The target is an ArsR-type helix-turn-helix domain protein from Bacillales, a member of a family of bacterial transcriptional regulators.

Target sequence: MEQDTTSQITHDFKRNQDVLVAIGNETRQSILISLAQGAHNLGMRVGEIERHTHLSRPAISHHLSVLKNAGIVSVHKEGTKNYYRLNARNSMLNLRSLIDQVLLLCE

The starting design is a three-helix minibinder of 83 residues: MSRIERFIELQILLMKLLDDPEVSDEEFDKVAVRFAIAFTEMRKAKEEIRKESGSEEEFRRRFREALREAFEEVMEEMEKRSS

Predicted complex (target, then binder):
């Protein structure tokens, strides 16, 4: 096992923890799967996500807020309608070196 | 393939996709979802090792060993595919 490989990722540590917490929840993963399978240009509305999961609308809204704050999901607004879609690339880019370190270290 | 092996494999794939400008955000995001699932499964495997361990020191040693063994297996498998 190798030592700490990079110190520059420590300044992003809190953001990266938020991403790992956001994706490490089975309930939120059912939402993520729904968004990935429903690959619409605009994304999915809460009602569509409800039909693909067994979650209530308030629960879905809460979990989407967590995913949005972690940078995994984005929202596109059209009038009063909110469309949610996956948008994980930048968050995963920030995780690059930290993923290697965190996953090799014990909790 | 074990849950830990799957997790390491997807971690490596995800990092490779980050470097590939030809991969669309949609395709990247699908792999990111697979990674998220594998992360949760790896954590369950870790907790199983913790339950089987008699101390925190024993747990950390056994989990580190499991990670190392899984990494070696994934790298060996990837080498076979490239040859």
């Amino acid at each position: 096992m190798e030592q700490d490989t990079t110190s520059q990722i420590t300044h992003d540590f809190k953001r990266n923890q938020d991403v790992l917490v956001a994706i490490g929840n089975e309930t939120r993963q059912s939402i993520l799967i729904s968004l990935a399978q429903g690959a619409h240009n605009l994304g999915m509305r809460v009602g569509e996500i409800e039909r693909h999961t067994h979650l209530s609308r308030p629960a879905i809204s809460h979990h989407l807020s967590v995913l949005k704050n972690a940078g995994i999901v984005s929202v596109h607004k059209e009038g009063t309608k909110n469309y949610y879609r996956l948008n994980a690339r930048n968050s995963m880019l920030n995780l690059r070196s930290l993923i290697d370190q965190v996953l090799l270290l014990c909790e | 393939m074990s849950r830990i092996e799957r997790f390491i494999e997807l971690q490596i794939l995800l990092m490779k996709l980050l470097d590939d400008p030809e991969v669309s955000d949609e395709e990247f995001d699908k792999v990111a979802v697979r990674f998220a699932i594998a992360f949760t499964e790896m954590r369950k495997a870790k907790e199983e090792i913790r339950k089987e361990s008699g101390s925190e020191e024993e747990f950390r040693r056994r989990f580190r060993e499991a990670l190392r063994e899984a990494f070696e297996e994934v790298m060996e498998e990837m080498e076979k595919r490239s040859s």

The site is mostly helical. One part spans target L20 to A36, and the other runs from target L86 to the C-terminal E107, mixing hydrophobic side chains such as M92 and I99 with charged ones such as R89 and D100. Every structure and binding outcome here is computed, and none is measured. Each mutant is built on the incumbent, the best design so far, and compared with it. Residues belong to the binder unless marked as the target's.

## Mutant 1: Q11->M + K30->R

Q11, in helix 1, rests against target I99, and K30, in helix 2, grazes target A36. Predicted affinity is lower, so the starting design stays. M11 and R30 simply repeat the old contacts, which leaves the drop unexplained.

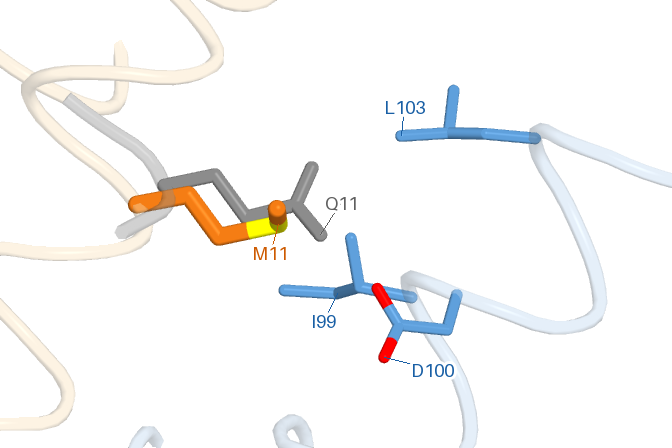
Q11->M near target I99, D100 and L103, with the old side chain gray, the new one orange and target residues blue. Throughout, dashed lines are the polar contacts of just the one model drawn; a bond that most other predictions lack is treated as absent in the text.

## Mutant 2: Q11->L

The glutamine on target I99 now changes alone. Predicted binding is weaker, and the change is dropped. L11 reaches target L95 as well as I99, while the backbone hydrogen bond to target R89 from S24 gives way to bonds from L17 and D20. Leucine suits such nonpolar neighbors, so the cost may lie in that rearrangement.

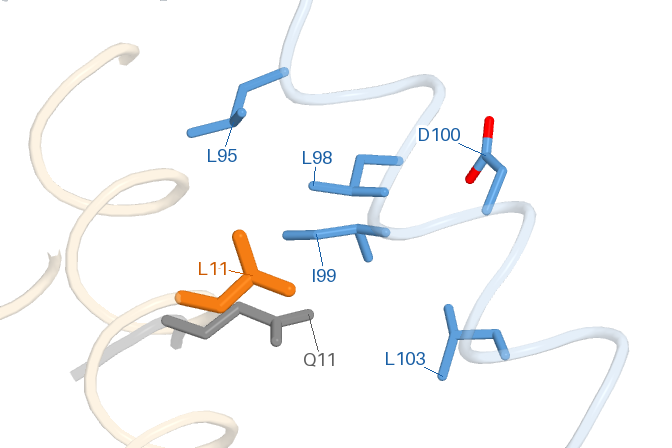
Q11->L beside target L95, I99 and L103.

## Mutant 3: F71->K

F71, in helix 3, has no lasting contact with the target. The change is expected to enhance affinity, and this mutant becomes the incumbent. K71 makes no steady contact either, so any reason is indirect; a positive charge may suit the target's acidic C-terminus.

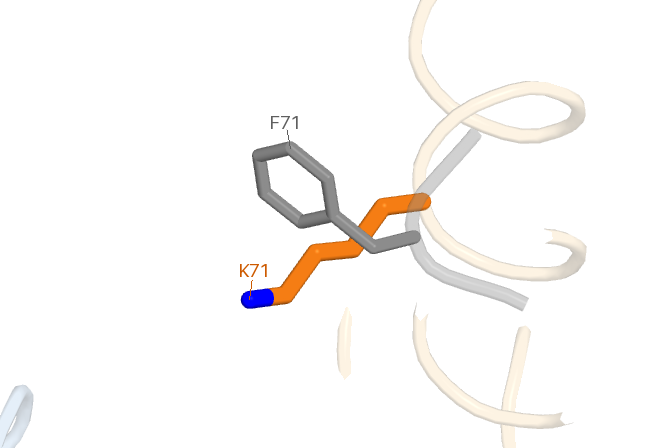
F71->K, with no target residue near enough to draw.

## Mutant 4: K30->I + F35->A

K30 skims target A36, while F35, also in helix 2, lies against target I23. The pair lowers predicted affinity and is discarded. I30 settles onto target A36, but A35 loses touch and the binder shifts. F7 now meets target I99, V102 and L103, while the D19 salt bridge to target R96 and the loop's hydrogen bonds to target R89 disappear. Losing the ring may unseat helix 2, though neither change is tested alone.

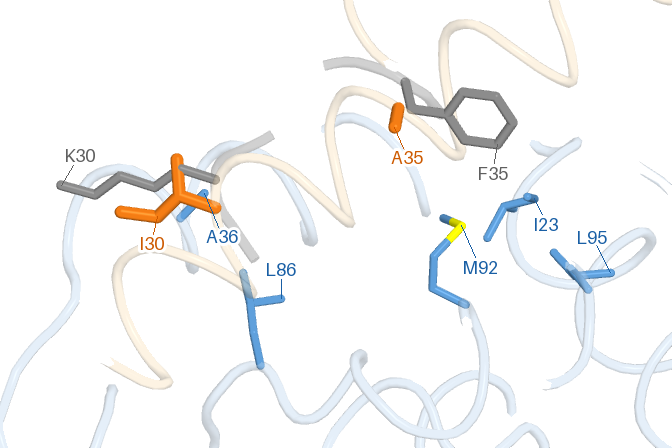
K30->I + F35->A with target I23, A36 and M92.

## Mutant 5: M15->Q + F59->A

M15, in helix 1, leans on target R96, and F59, in helix 3, brushes target E107. Predicted binding is essentially unchanged, and the incumbent stands. Q15 hydrogen-bonds to target D100, and A59 makes no steady contact. The new bond may just offset the lost packing.

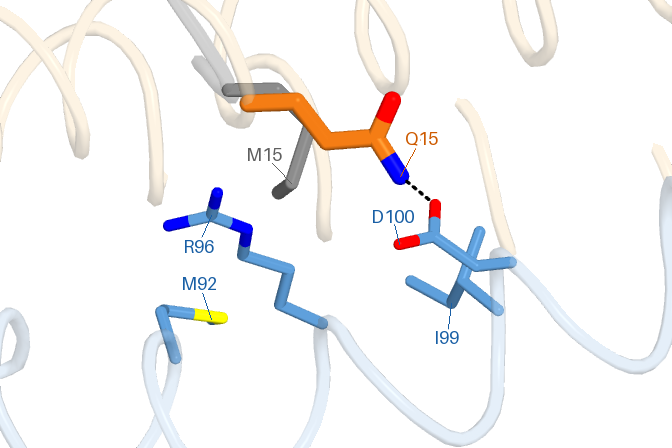
M15->Q near target R96, I99 and D100.

## Mutant 6: F7->M + R50->T + F63->H

These residues sit in helices 1, 2 and 3 respectively, and none touches the target steadily. Predicted affinity is far lower, and the set is rejected. The replacements make no steady contacts either, so the interface offers no explanation. The phenylalanines may help hold the binder's own helices together.

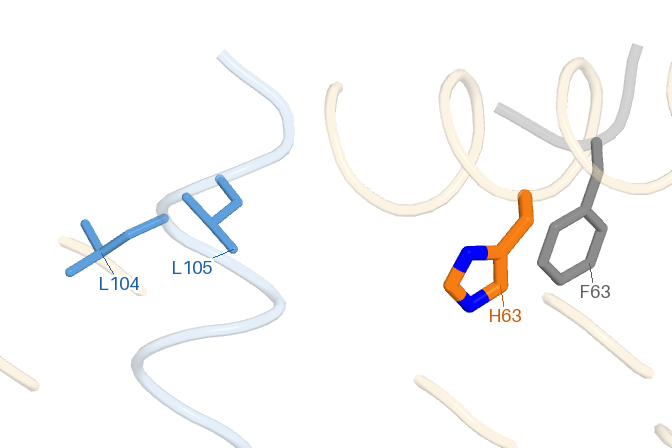
F63->H near target L104 and L105.

## Mutant 7: Q11->L + F28->I + F39->Y

Q11 touches target I99. In helix 2, F28 lies across target R89 and M92, and F39 covers target L20 and G24. Predicted binding is stronger, and all three changes are carried forward.

L11 contacts target I99 and V102, I28 stays on target R89, and Y39 keeps the old ring's partners. Elsewhere A32 meets target M92, and K71 forms a salt bridge with target E107. The smaller residue at 28 may let helix 2 settle closer. Since Q11->L alone weakened predicted binding, the gain seems to need at least one of the other changes.

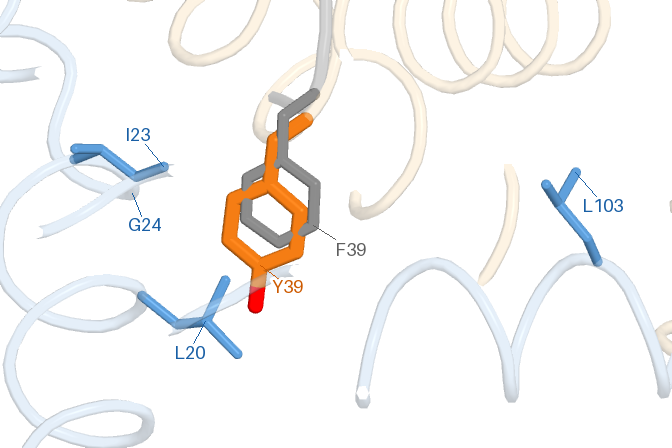
F39->Y beside target L20, I23 and G24.

## Mutant 8: D29->N

D29, in helix 2, sits against target L86 and hydrogen-bonds to the backbone of target A88. Predicted affinity holds level, so the change is not kept. N29 retains these contacts and adds a hydrogen bond to the backbone of target L86. An amide can donate as well as accept hydrogen bonds, but that brings no evident advantage here.

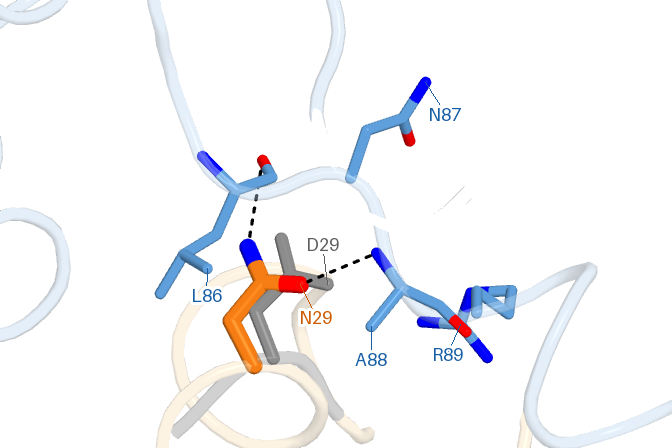
D29->N beside target L86, N87 and A88.

## Mutant 9: T40->L

T40, in helix 2, hydrogen-bonds to target Q29. The change leaves predicted binding about where it was, and threonine stays. L40 lies against target G24, E26 and Q29, and E41 is no longer close to the like-charged target E26. The hydrogen bond appears dispensable.

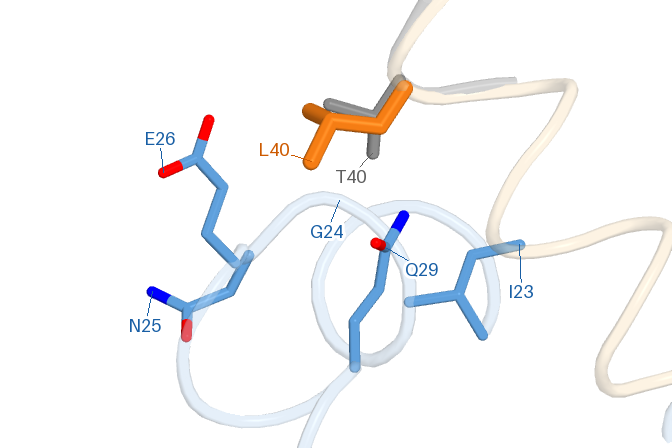
T40->L with target G24, E26 and Q29.

## Mutant 10: I8->V + M15->W + A36->Y

I8, in helix 1, grazes target C106, and M15 rests on target R96 and I99. A36, in helix 2, touches target I23 and hydrogen-bonds through its backbone to target Q29. Together the changes are expected to reduce affinity, and the incumbent remains.

V8 loses contact. W15 adds target L95 and a backbone hydrogen bond to target R96, and Y36 extends to target L32, I72 and M92. However, A32 leaves target M92, F35 trades target I23 for M92, and I37 leaves target Q29. The large rings probably displace packing that already fits.

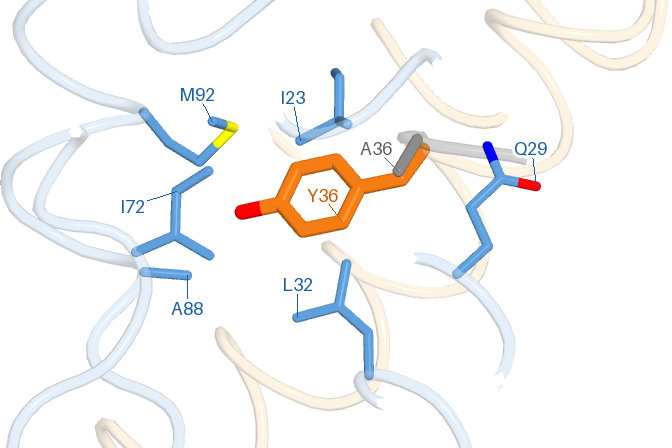
A36->Y among target I23, L32, I72 and M92.

## Mutant 11: M15->K + D29->N

M15 lies on target R96 and I99, and D29 meets target L86 and the backbone of target A88. Predicted affinity is higher, making this the new incumbent. K15 forms a salt bridge with target D100, N29 bonds to the backbone of target L86 and A88, and L14 gains target I99. D29->N alone was neutral on the same incumbent, which points to the lysine and its charge pairing, perhaps helped by N29.

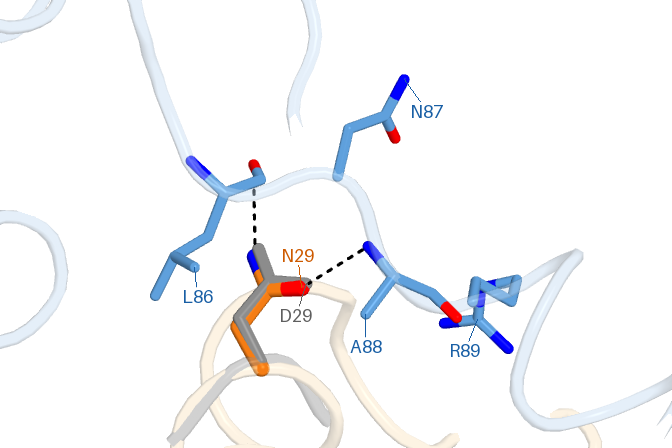
D29->N next to target L86, A88 and R89.

## Mutant 12: N29->W + K44->H

N29 holds the backbone of target L86 and A88, and K44, in helix 2, pairs with target E26. Predicted binding is much weaker, and neither change survives. W29 contacts target I23, I72, L86 and M92 but loses the backbone bonds, and H44 has no steady partner. The binder moves, taking V33 off target I33 and L86 and F35 off target I23. Both the bulk and the lost polar contacts could contribute.

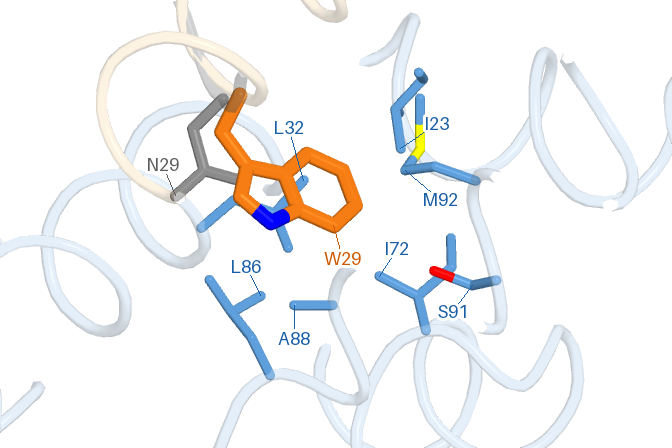
N29->W with target I23, I72, L86 and M92, the old binder overlaid on the new pose.

## Mutant 13: A36->I + R68->A

A36 sits on target I23, its backbone bonded to target Q29. R68, in helix 3, touches target C106 and hydrogen-bonds to the backbone of target E107. Predicted affinity falls far lower, so the incumbent is retained.

I36 touches target I23 and Q29 and A68 touches target C106, but both hydrogen bonds are gone. L14, F35 and Y39 also lose target I99, I23 and G24 respectively. As with tyrosine, a larger residue at 36 may prop the helix away, although the arginine's loss could matter too.

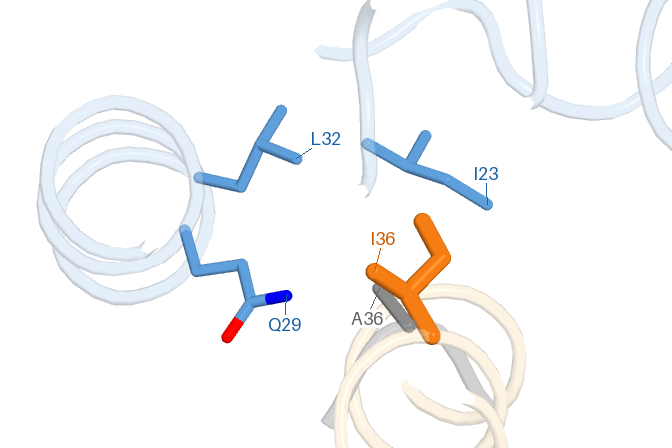
A36->I against target I23, Q29 and L32.

## Mutant 14: R34->E + T40->S + R43->K

All three are in helix 2. R34 has no steady partner, T40 bonds to target Q29, and R43 bonds to the backbone of target G24. Predicted binding is comparable, and the changes are set aside. E34 makes no steady contact, S40 and K43 only skim the target, and Y39 loses target I23. Those hydrogen bonds seem to add little, perhaps because water can replace them.

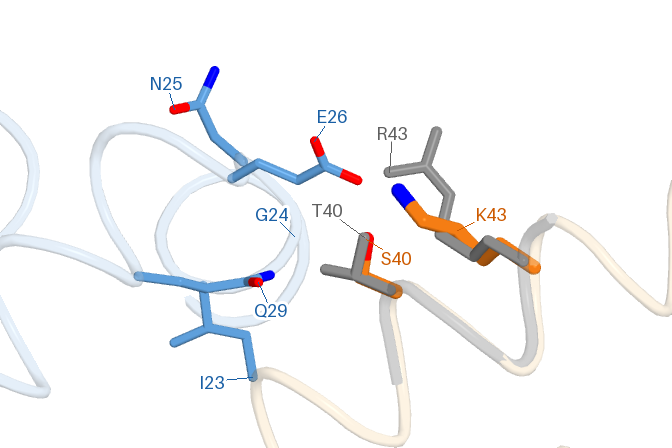
T40->S + R43->K near target G24, E26 and Q29.

## Mutant 15: L18->I

L18, in helix 1, nestles against target M92 and L93. No real change in affinity is predicted, and leucine remains. I18 keeps both partners and adds target R96, while K15 gains target I99. This patch apparently accepts either aliphatic shape.

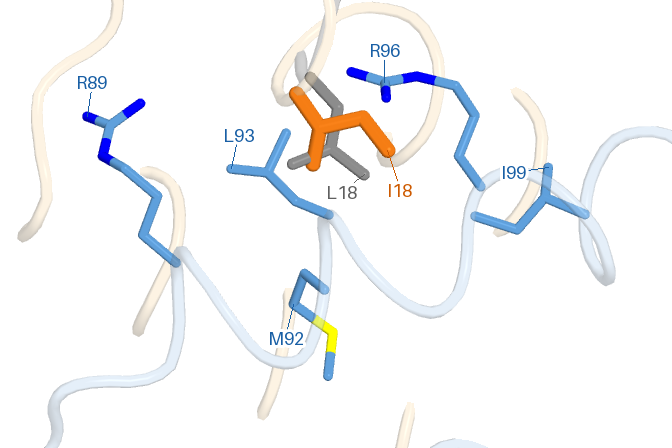
L18->I with target M92, L93 and R96.

## Mutant 16: Y39->H + R68->N

Y39 covers target L20, I23 and G24, and R68 reaches target C106 and the backbone of target E107. This pair is expected to reduce affinity and is not adopted. H39 keeps only target L20, and N68 only target C106. L11 also loses target L103, and the K71 salt bridge to target E107 breaks. A smaller, more polar ring and a shorter reach to the C-terminus are both plausible causes.

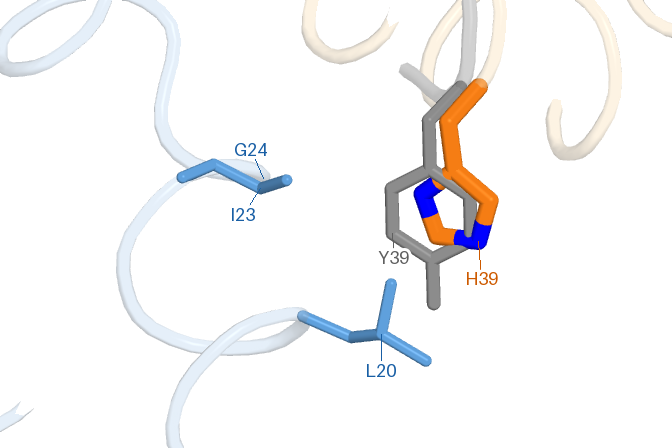
Y39->H beside target L20, I23 and G24.

## Mutant 17: T40->S + R43->K + E72->R

T40 and R43 bond to target Q29 and G24, while E72, in helix 3, has no steady contact. Predicted affinity is about the same, and the incumbent holds. S40 and K43 again make only glancing contact, Y39 again loses target I23, and R72 finds no partner. This supports the idea that positions 40 and 43 are tolerant.

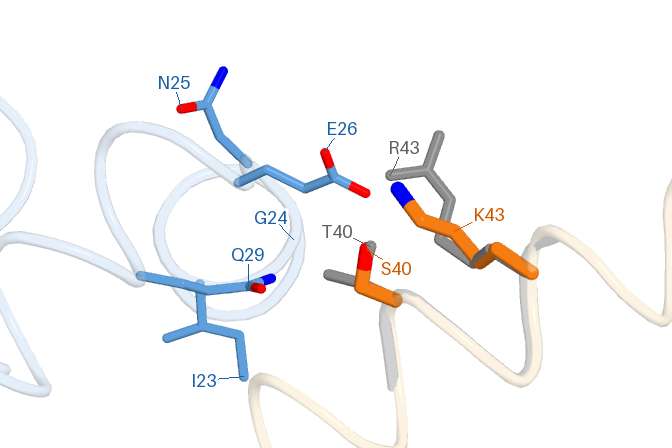
T40->S + R43->K alongside target G24, N25, E26 and Q29.

## Mutant 18: D19->E + D25->W

D19, in helix 1, grazes target R96, and D25, in helix 2, forms a salt bridge with target R89. Predicted binding is far weaker, and both changes are dropped. E19 loses contact, and W25 merely lies against target R89. L18 gains target R96, but the backbone bond from V23 to target R89 is lost. Stripping that arginine of its polar partners is the likeliest cause, though D25->W is not tested alone.

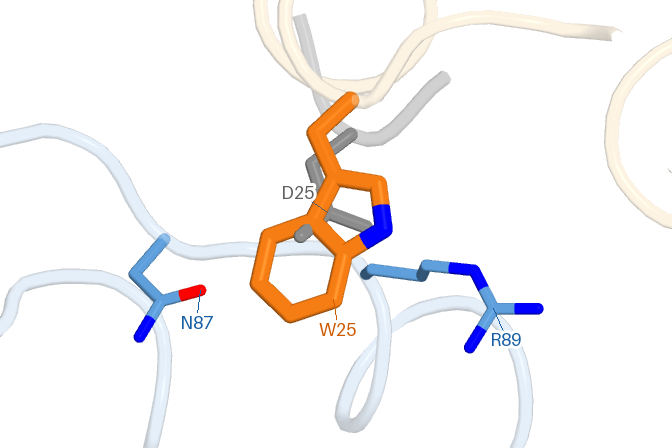
D25->W near target N87 and R89.

## The final design

The best design is mutant 11, which differs from the start by Q11->L + M15->K + F28->I + D29->N + F39->Y + F71->K. Its predicted affinity is far higher than the starting design's, and its interface is modelled with confidence.

Final sequence: MSRIERFIELLILLKKLLDDPEVSDEEINKVAVRFAIAYTEMRKAKEEIRKESGSEEEFRRRFREALREAKEEVMEEMEKRSS

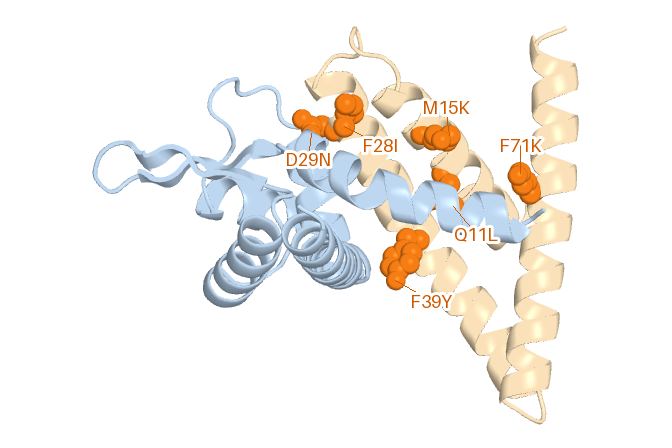
The final complex, with the target pale blue, the binder pale orange and side chains that differ from the start as orange spheres.

## What this target wants

The predictions favor a hydrophobic center bordered by matched charges. In helix 1, aliphatic residues at 11, 14 and 18 cover target M92, L93, I99, V102 and L103, although leucine at 11 is favored only alongside other changes. In helix 2, I28 and A32 meet target M92, V33 and I37 meet target I33, and large aromatics at 35 and 39 flank a small A36 over target L20 to G24.

Around that center, the favored design places lysine at 15 for target D100, aspartate at 25 for target R89, and asparagine or aspartate at 29 for the backbone near target A88. K44 faces target E26, and R68 and K71 hold target E107. Positions 40 and 43 tolerate the substitutions tried.

The predictions argue against bulk at 25, 29 or 36, smaller side chains at 35, 39 or 68, and replacing F7 and F63 just because they miss the target. These cautions all come from combined changes, so each is provisional. Extra contacts are a poor guide to predicted affinity when they come at the expense of existing ones.